Scientist: The target is a YdeI/OmpD-associated family protein from Lactobacillaceae: MSTAPLSSFEKNIPAVTELLAVDAELQTFFVALTPGYQREWARFIFGTKAQATKERHIEVMKTVFRAGYKSKRAYDSRPDK

The starting design is an antibody Fv: VH: QVQLQESGPGLVKPSETLSLTCTVSGFSIRDRSWHWVRQAPGKGLEWLGVIDQDEITNYNTPFTSRLTISVDTSKNQFSLKLSSVTAADTAVYYCARTGRLYLDHWGQGTLVTVSS VL: EIVLTQSPDFQSVTPKEKVTITCRASQSRLIGLHWYQQKPDQSPKLLIKHASKLESGIPSRFSGSGSGTDFTLTINSLEAEDAATYYCQQLHNNRLTFGQGTKLEIK

Folding the sequences together gives this model.
């Protein structure tokens, strides 16, 4: 997992948008987030080295968005799961 | 199922602070974003602001200096404080929940009258 | 800020007629556009989400379409209970805006 600052992942936000193109509702949800949330997701995906890890993190992001959360930390803190 | 209920005084004097609480049942307040929306008599809907799952707020521009939205997770409630009210703040006040990008649950609304 | 402008402001309609209401957005930023119905003395009710998806329990005479900046709400055979005010809405960058509303009255 990368320790690089969030600002260094600004350039990856368009790539996150493209990863979601197959699901217009999730893509629209991501685009509507504040830039802070968008950079956190970009780092979560592009701050990893292994392709298998990137693919797993993309599926985690989709799961979090389907559940209606803007951040992984809010999702992980939910009282039921 | 999920229910939202506004509560608070129906009458507030000019220059005082309007204070409302929205009590959420059937759903944990920590799991969504929560909005306040108002409607002056005979007028359209006016969005006031939001508090999200990380307690980040955003307020509609005319209200940035007067509005505070906060959450009390232990009571499953969120609240509105609007300071320095005038007659122009007389309205029905609604609380509402964001599903993802839309307001899927609304309270019944409470009329607040600002009058001397 | 994204401004939503509805048209018309009001319309007097006859039951069984087809009614179309428009909503125009000031910006075209992958806008999710949603529609609400508000009957007199009631809370708004979600009708259509993401331009065209009916909310559960909403009659099929309601439909929505559009993308980019131009969106429409259609009622294909108006019923008397559809007399209400209709609002479009979007949410972007943690800011929500409503259109000014369209009031439908029965002749």

How does it sit, numbering sequentially along each chain?

Colleague: The structures and binding effects all come from computation rather than measurement. Heavy CDR-H1 lies along target A67, Y69, S77 and P79, while CDR-H2 faces Y37, K70 and R73. Heavy CDR-H3 and the light loops meet the target helix running from E25 to A32.

Scientist: Heavy R30 hydrogen-bonds to the backbone of target S77. What happens to predicted affinity with R30→K?

Colleague: It falls sharply relative to the start, and the binder cannot be placed reliably. Lysine keeps the charge but is shorter and lacks arginine's guanidinium group, though one hydrogen bond hardly explains so large a drop.

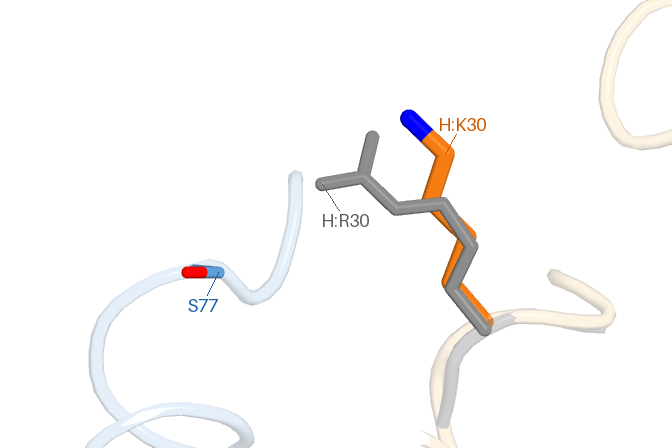
Heavy R30→K laid onto the earlier pose near target S77, with the old side chain gray, the new one orange and the target blue. Dashes in these pictures mark polar contacts in a single prediction; a bond that most other predictions lack is treated as absent in the text.

Scientist: Heavy D52 hydrogen-bonds to target Y37 and forms a salt bridge with K70. Can D52→E out-bind the start?

Colleague: No, it is predicted to fall far short, with an uncertain binding position. The charge is unchanged, so the extra methylene may push the carboxylate out of line with its partners.

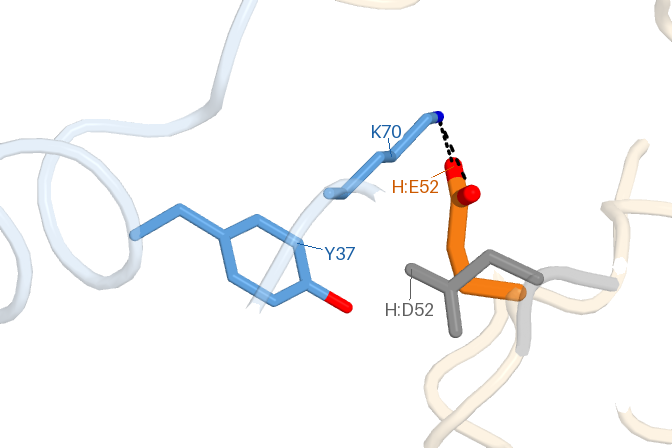
Heavy D52→E beside target Y37 and K70.

Scientist: Heavy R100, in CDR-H3, pairs with target E25, rests against F29 and hydrogen-bonds to the R66 backbone. What does R100→G do?

Colleague: It greatly weakens predicted binding, and no dependable arrangement emerges. Glycine removes the side chain that probably ties these target residues together, and it may also loosen the loop.

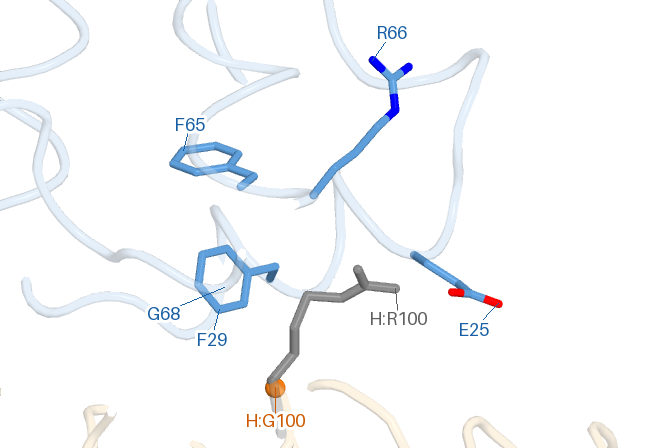
Heavy R100→G laid onto the earlier pose near target E25, F29 and R66.

Scientist: Does heavy R100→W, at that same site by target E25 and F29, weaken or strengthen the grip?

Colleague: It weakens the modelled grip severely, leaving the placement unclear. Bulk alone seems insufficient: tryptophan offers a broad surface but no positive charge for target E25.

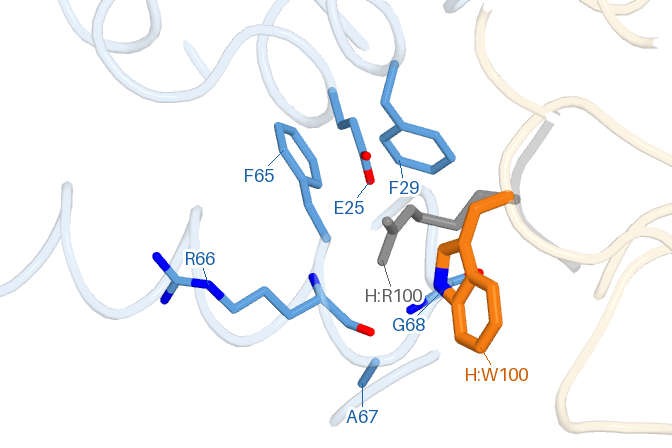
Heavy R100→W laid onto the earlier pose near target E25, F29 and R66.

Scientist: Does heavy R30→Y, replacing the arginine bonded to target S77, cost us anything?

Colleague: No cost; predicted binding holds, and the start remains the best design so far. Tyrosine lies against target S77 and R78, which may make up for the hydrogen bond.

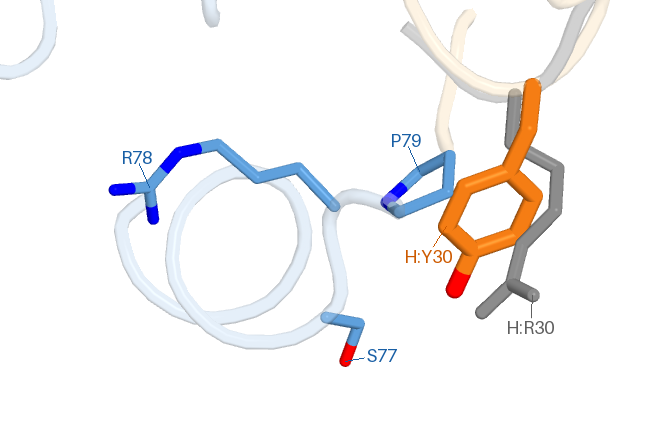
Heavy R30→Y beside target S77, R78 and P79.

Scientist: Heavy D31 hydrogen-bonds to target Y69 and touches both Y69 and P79. What happens to affinity with D31→L?

Colleague: Predicted affinity rises, making this the best design so far. Leucine nestles against target A74, S77, R78 and P79, and heavy R32 gains contact with target G68. Heavy D52 loses its salt bridge to target K70, heavy Q53 its contact with target Y69, and heavy D54 its hydrogen bond to target S71. Covering the patch with a nonpolar side chain apparently outweighs those losses.

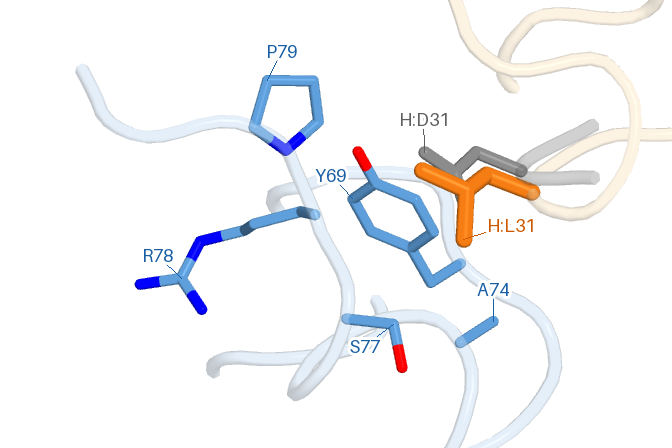
Heavy D31→L near target Y69, A74, S77, R78 and P79, with the old binder laid onto the new pose.

Scientist: With heavy L31 carried forward, heavy S33 hydrogen-bonds to target K70. Can S33→K out-bind that design?

Colleague: No, it falls far short in the prediction and has no trustworthy placement. A long, positive side chain probably crowds and repels target K70.

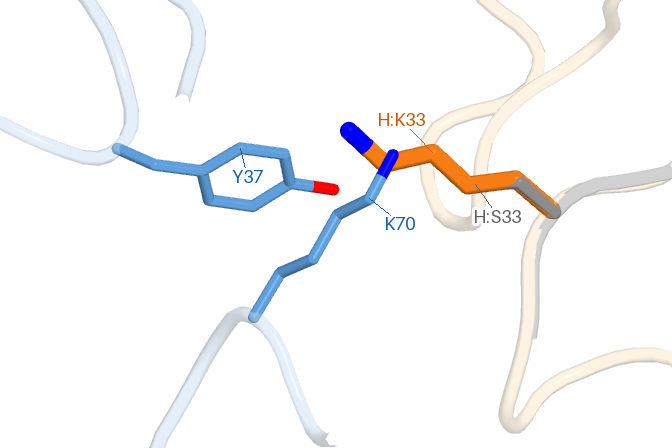
Heavy S33→K laid onto the earlier pose near target Y37 and K70.

Scientist: In the heavy L31 design, heavy R100 pairs with target E25 and touches F29 and G68. What does R100→G do here?

Colleague: It again weakens computed binding greatly, and the complex is poorly defined. The leucine's contacts apparently cannot replace what arginine supplies.

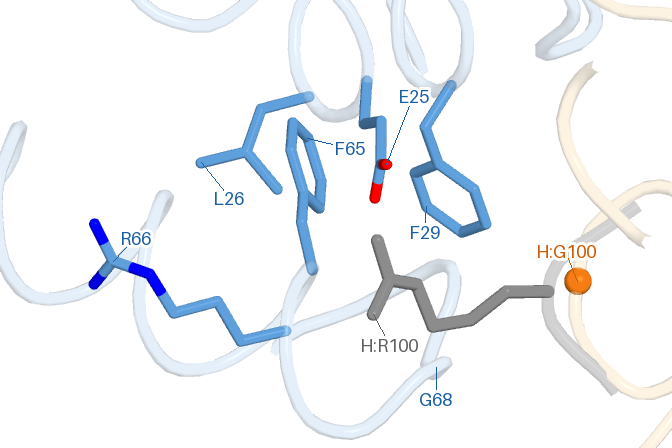
Heavy R100→G laid onto the earlier pose near target E25, F29 and G68.

Scientist: Does heavy S33→D, replacing the serine bonded to target K70, weaken or strengthen the grip?

Colleague: It strengthens the predicted grip, and joins heavy L31 in the best design so far. Aspartate sits against target K70 and forms a salt bridge with it. Given how lysine fares here, complementary charge is the likely reason.

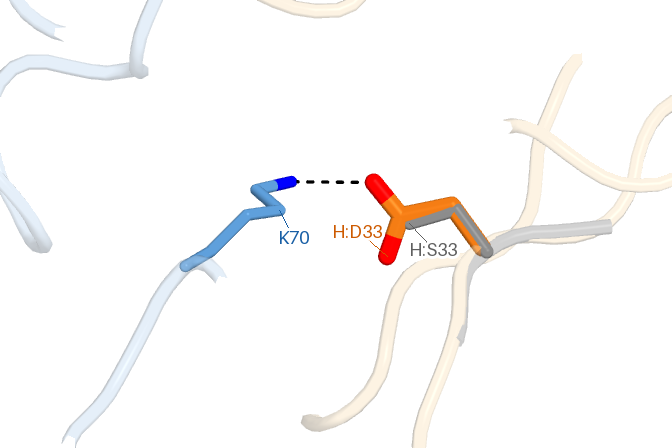
Heavy S33→D beside target K70.

Scientist: Light L30, in CDR-L1, touches target Q27 and V31, and its backbone hydrogen-bonds to T28. Does L30→I cost anything?

Colleague: No, modelled binding holds, and leucine stays. Isoleucine contacts target Q27, T28 and V31, so the two isomers seem to cover this helix face about equally well.

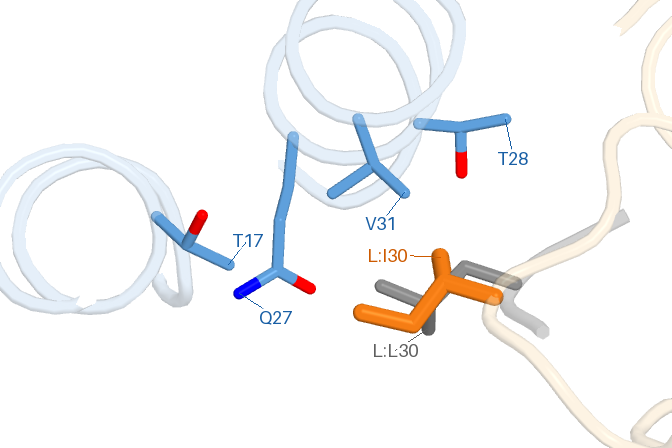
Light L30→I beside target Q27, T28 and V31.

Scientist: Heavy R30 now only grazes target S77. What happens to affinity with R30→L?

Colleague: Predicted affinity falls, so arginine stays. Leucine finds no lasting target contact, although heavy Q53 gains one with target K70. Arginine and tyrosine may reach this edge better, but reach does not account for the lysine result.

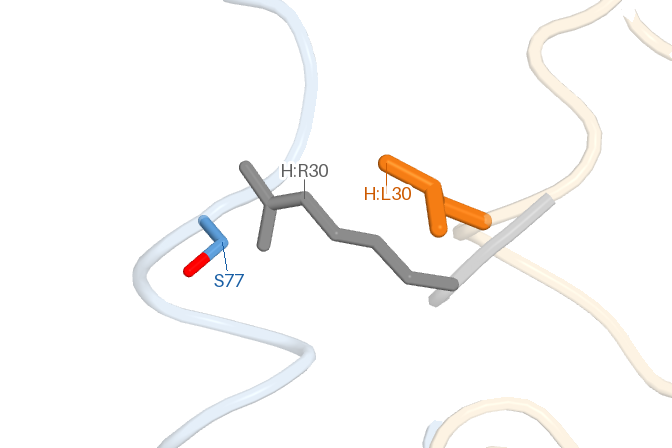
Heavy R30→L near target S77.

Scientist: Heavy G99, in CDR-H3, just brushes target G68. Can G99→F out-bind the best design so far?

Colleague: Yes, it is predicted to, and the edit is carried forward. The ring covers target A67 and G68. Heavy R100 trades contact with target G68 for a hydrogen bond to the R66 backbone, while light L30 loses its backbone bond to target T28. Phenylalanine probably fills space left open beside two small target residues.

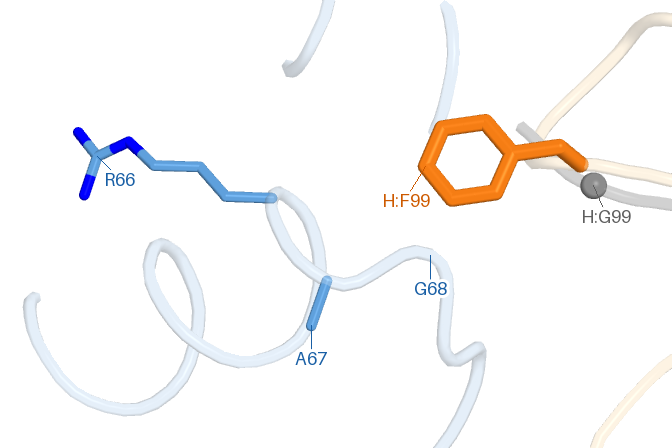
Heavy G99→F beside target R66, A67 and G68.

Scientist: Heavy L31 now rests against target S77, R78 and P79. What does L31→F do?

Colleague: Nothing notable; predicted binding holds steady and leucine is kept. Phenylalanine retains those contacts and adds target Y69, but heavy R32 loses its own contact with Y69, so the changes may cancel.

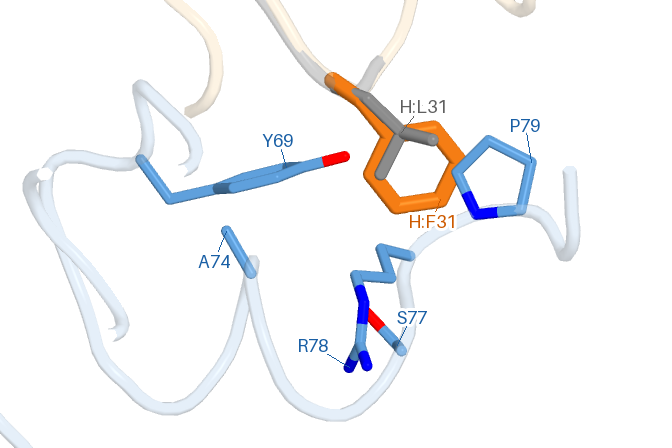
Heavy L31→F beside target Y69, S77, R78 and P79.

Scientist: Light R29 makes only glancing contact with target T28. Does R29→Y weaken or strengthen the grip?

Colleague: Neither, the modelled grip is essentially unchanged, and arginine stays. Tyrosine also just skims target T28, suggesting that neither side chain contributes much.

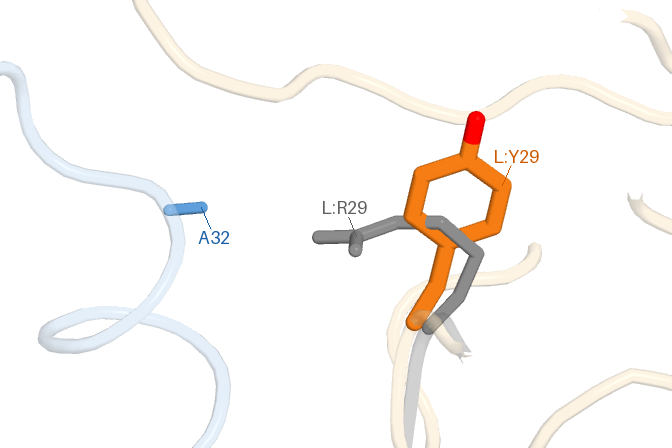
Light R29→Y near target A32.

Scientist: Heavy T57, in CDR-H2, has no consistent contact with the target. Does T57→I cost anything?

Colleague: No, computed binding holds, and threonine stays. Isoleucine does not engage the target either, which may be why. Heavy D54 gains packing against target Y37, and light K53 against target E25, without evident benefit.

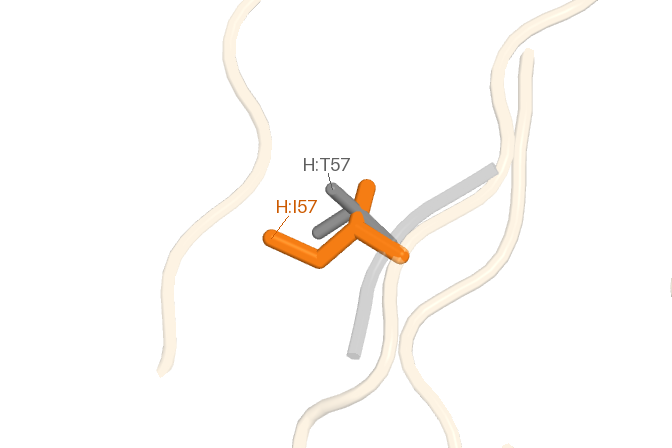
Heavy T57→I, with no target residue close enough to draw.

Scientist: Heavy D52 now touches target Y37 and K70 only lightly. What happens to affinity with D52→R?

Colleague: Predicted affinity falls steeply, with no reliable fit, so aspartate stays. Arginine would bring positive charge near target K70. Since glutamate also fares badly, space here is probably tight too.

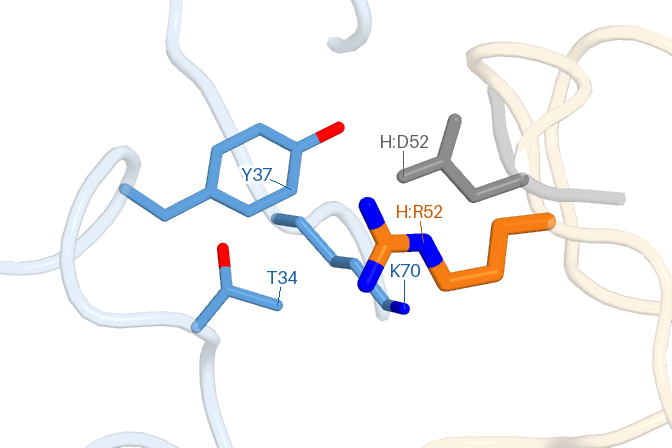
Heavy D52→R near target T34, Y37 and K70.

Scientist: Light I31 lies against target A24, E25 and T28, with a backbone hydrogen bond to T28. Can I31→V out-bind the best design so far?

Colleague: No, the prediction is a tie, and isoleucine stays. The smaller valine keeps only a faint contact with target T28. The contacts do not explain why that costs so little.

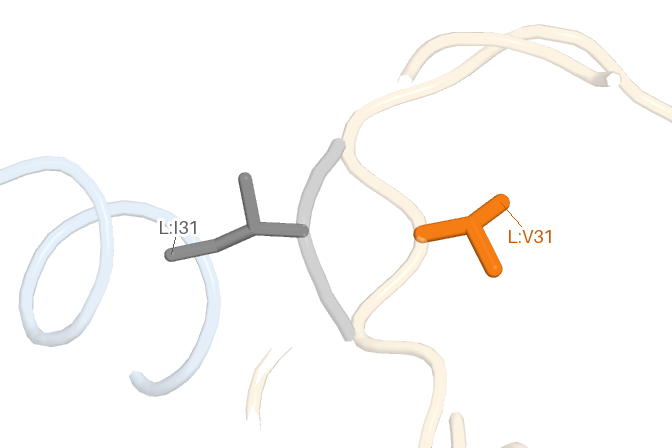
Light I31→V, with the old binder laid onto the new pose and no target residue close enough to draw.

Scientist: Which design is best overall?

Colleague: The one carrying heavy D31→L, S33→D and G99→F, which is predicted to bind far better than the start: VH: QVQLQESGPGLVKPSETLSLTCTVSGFSIRLRDWHWVRQAPGKGLEWLGVIDQDEITNYNTPFTSRLTISVDTSKNQFSLKLSSVTAADTAVYYCARTFRLYLDHWGQGTLVTVSS VL: EIVLTQSPDFQSVTPKEKVTITCRASQSRLIGLHWYQQKPDQSPKLLIKHASKLESGIPSRFSGSGSGTDFTLTINSLEAEDAATYYCQQLHNNRLTFGQGTKLEIK

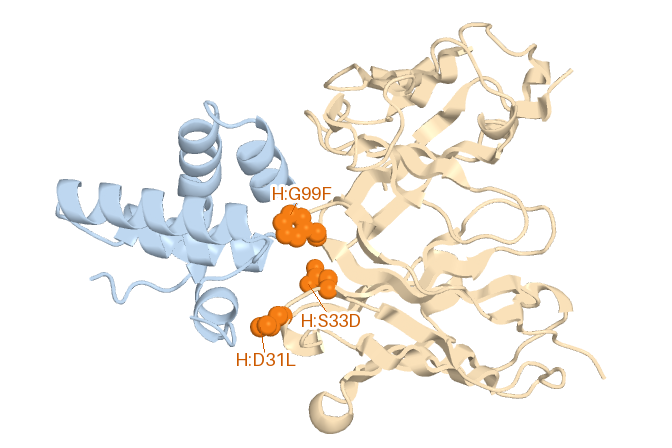
The final complex, with the target pale blue, the binder pale orange and the side chains that differ from the start as orange spheres.

Scientist: What does this target want from a binder?

Colleague: The predictions favor matched charges alongside nonpolar packing. On the heavy chain, that means arginine at 100 for target E25, F29 and the backbone around R66, and aspartate at 33 for target K70. They favor leucine or phenylalanine at heavy 31 against target S77 to P79, and phenylalanine at heavy 99 over target A67 and G68. Heavy D54 and light K53 also pair with target R73 and E25 respectively, though no edit tests them.

Light 30 and 31 tolerate similar aliphatic side chains, and the edits at light 29 and heavy 57 change little. The predictions argue against positive charge at heavy 33 or 52, lengthening heavy D52, glycine or tryptophan at heavy 100, and lysine or leucine at heavy 30, where arginine or tyrosine is preferred.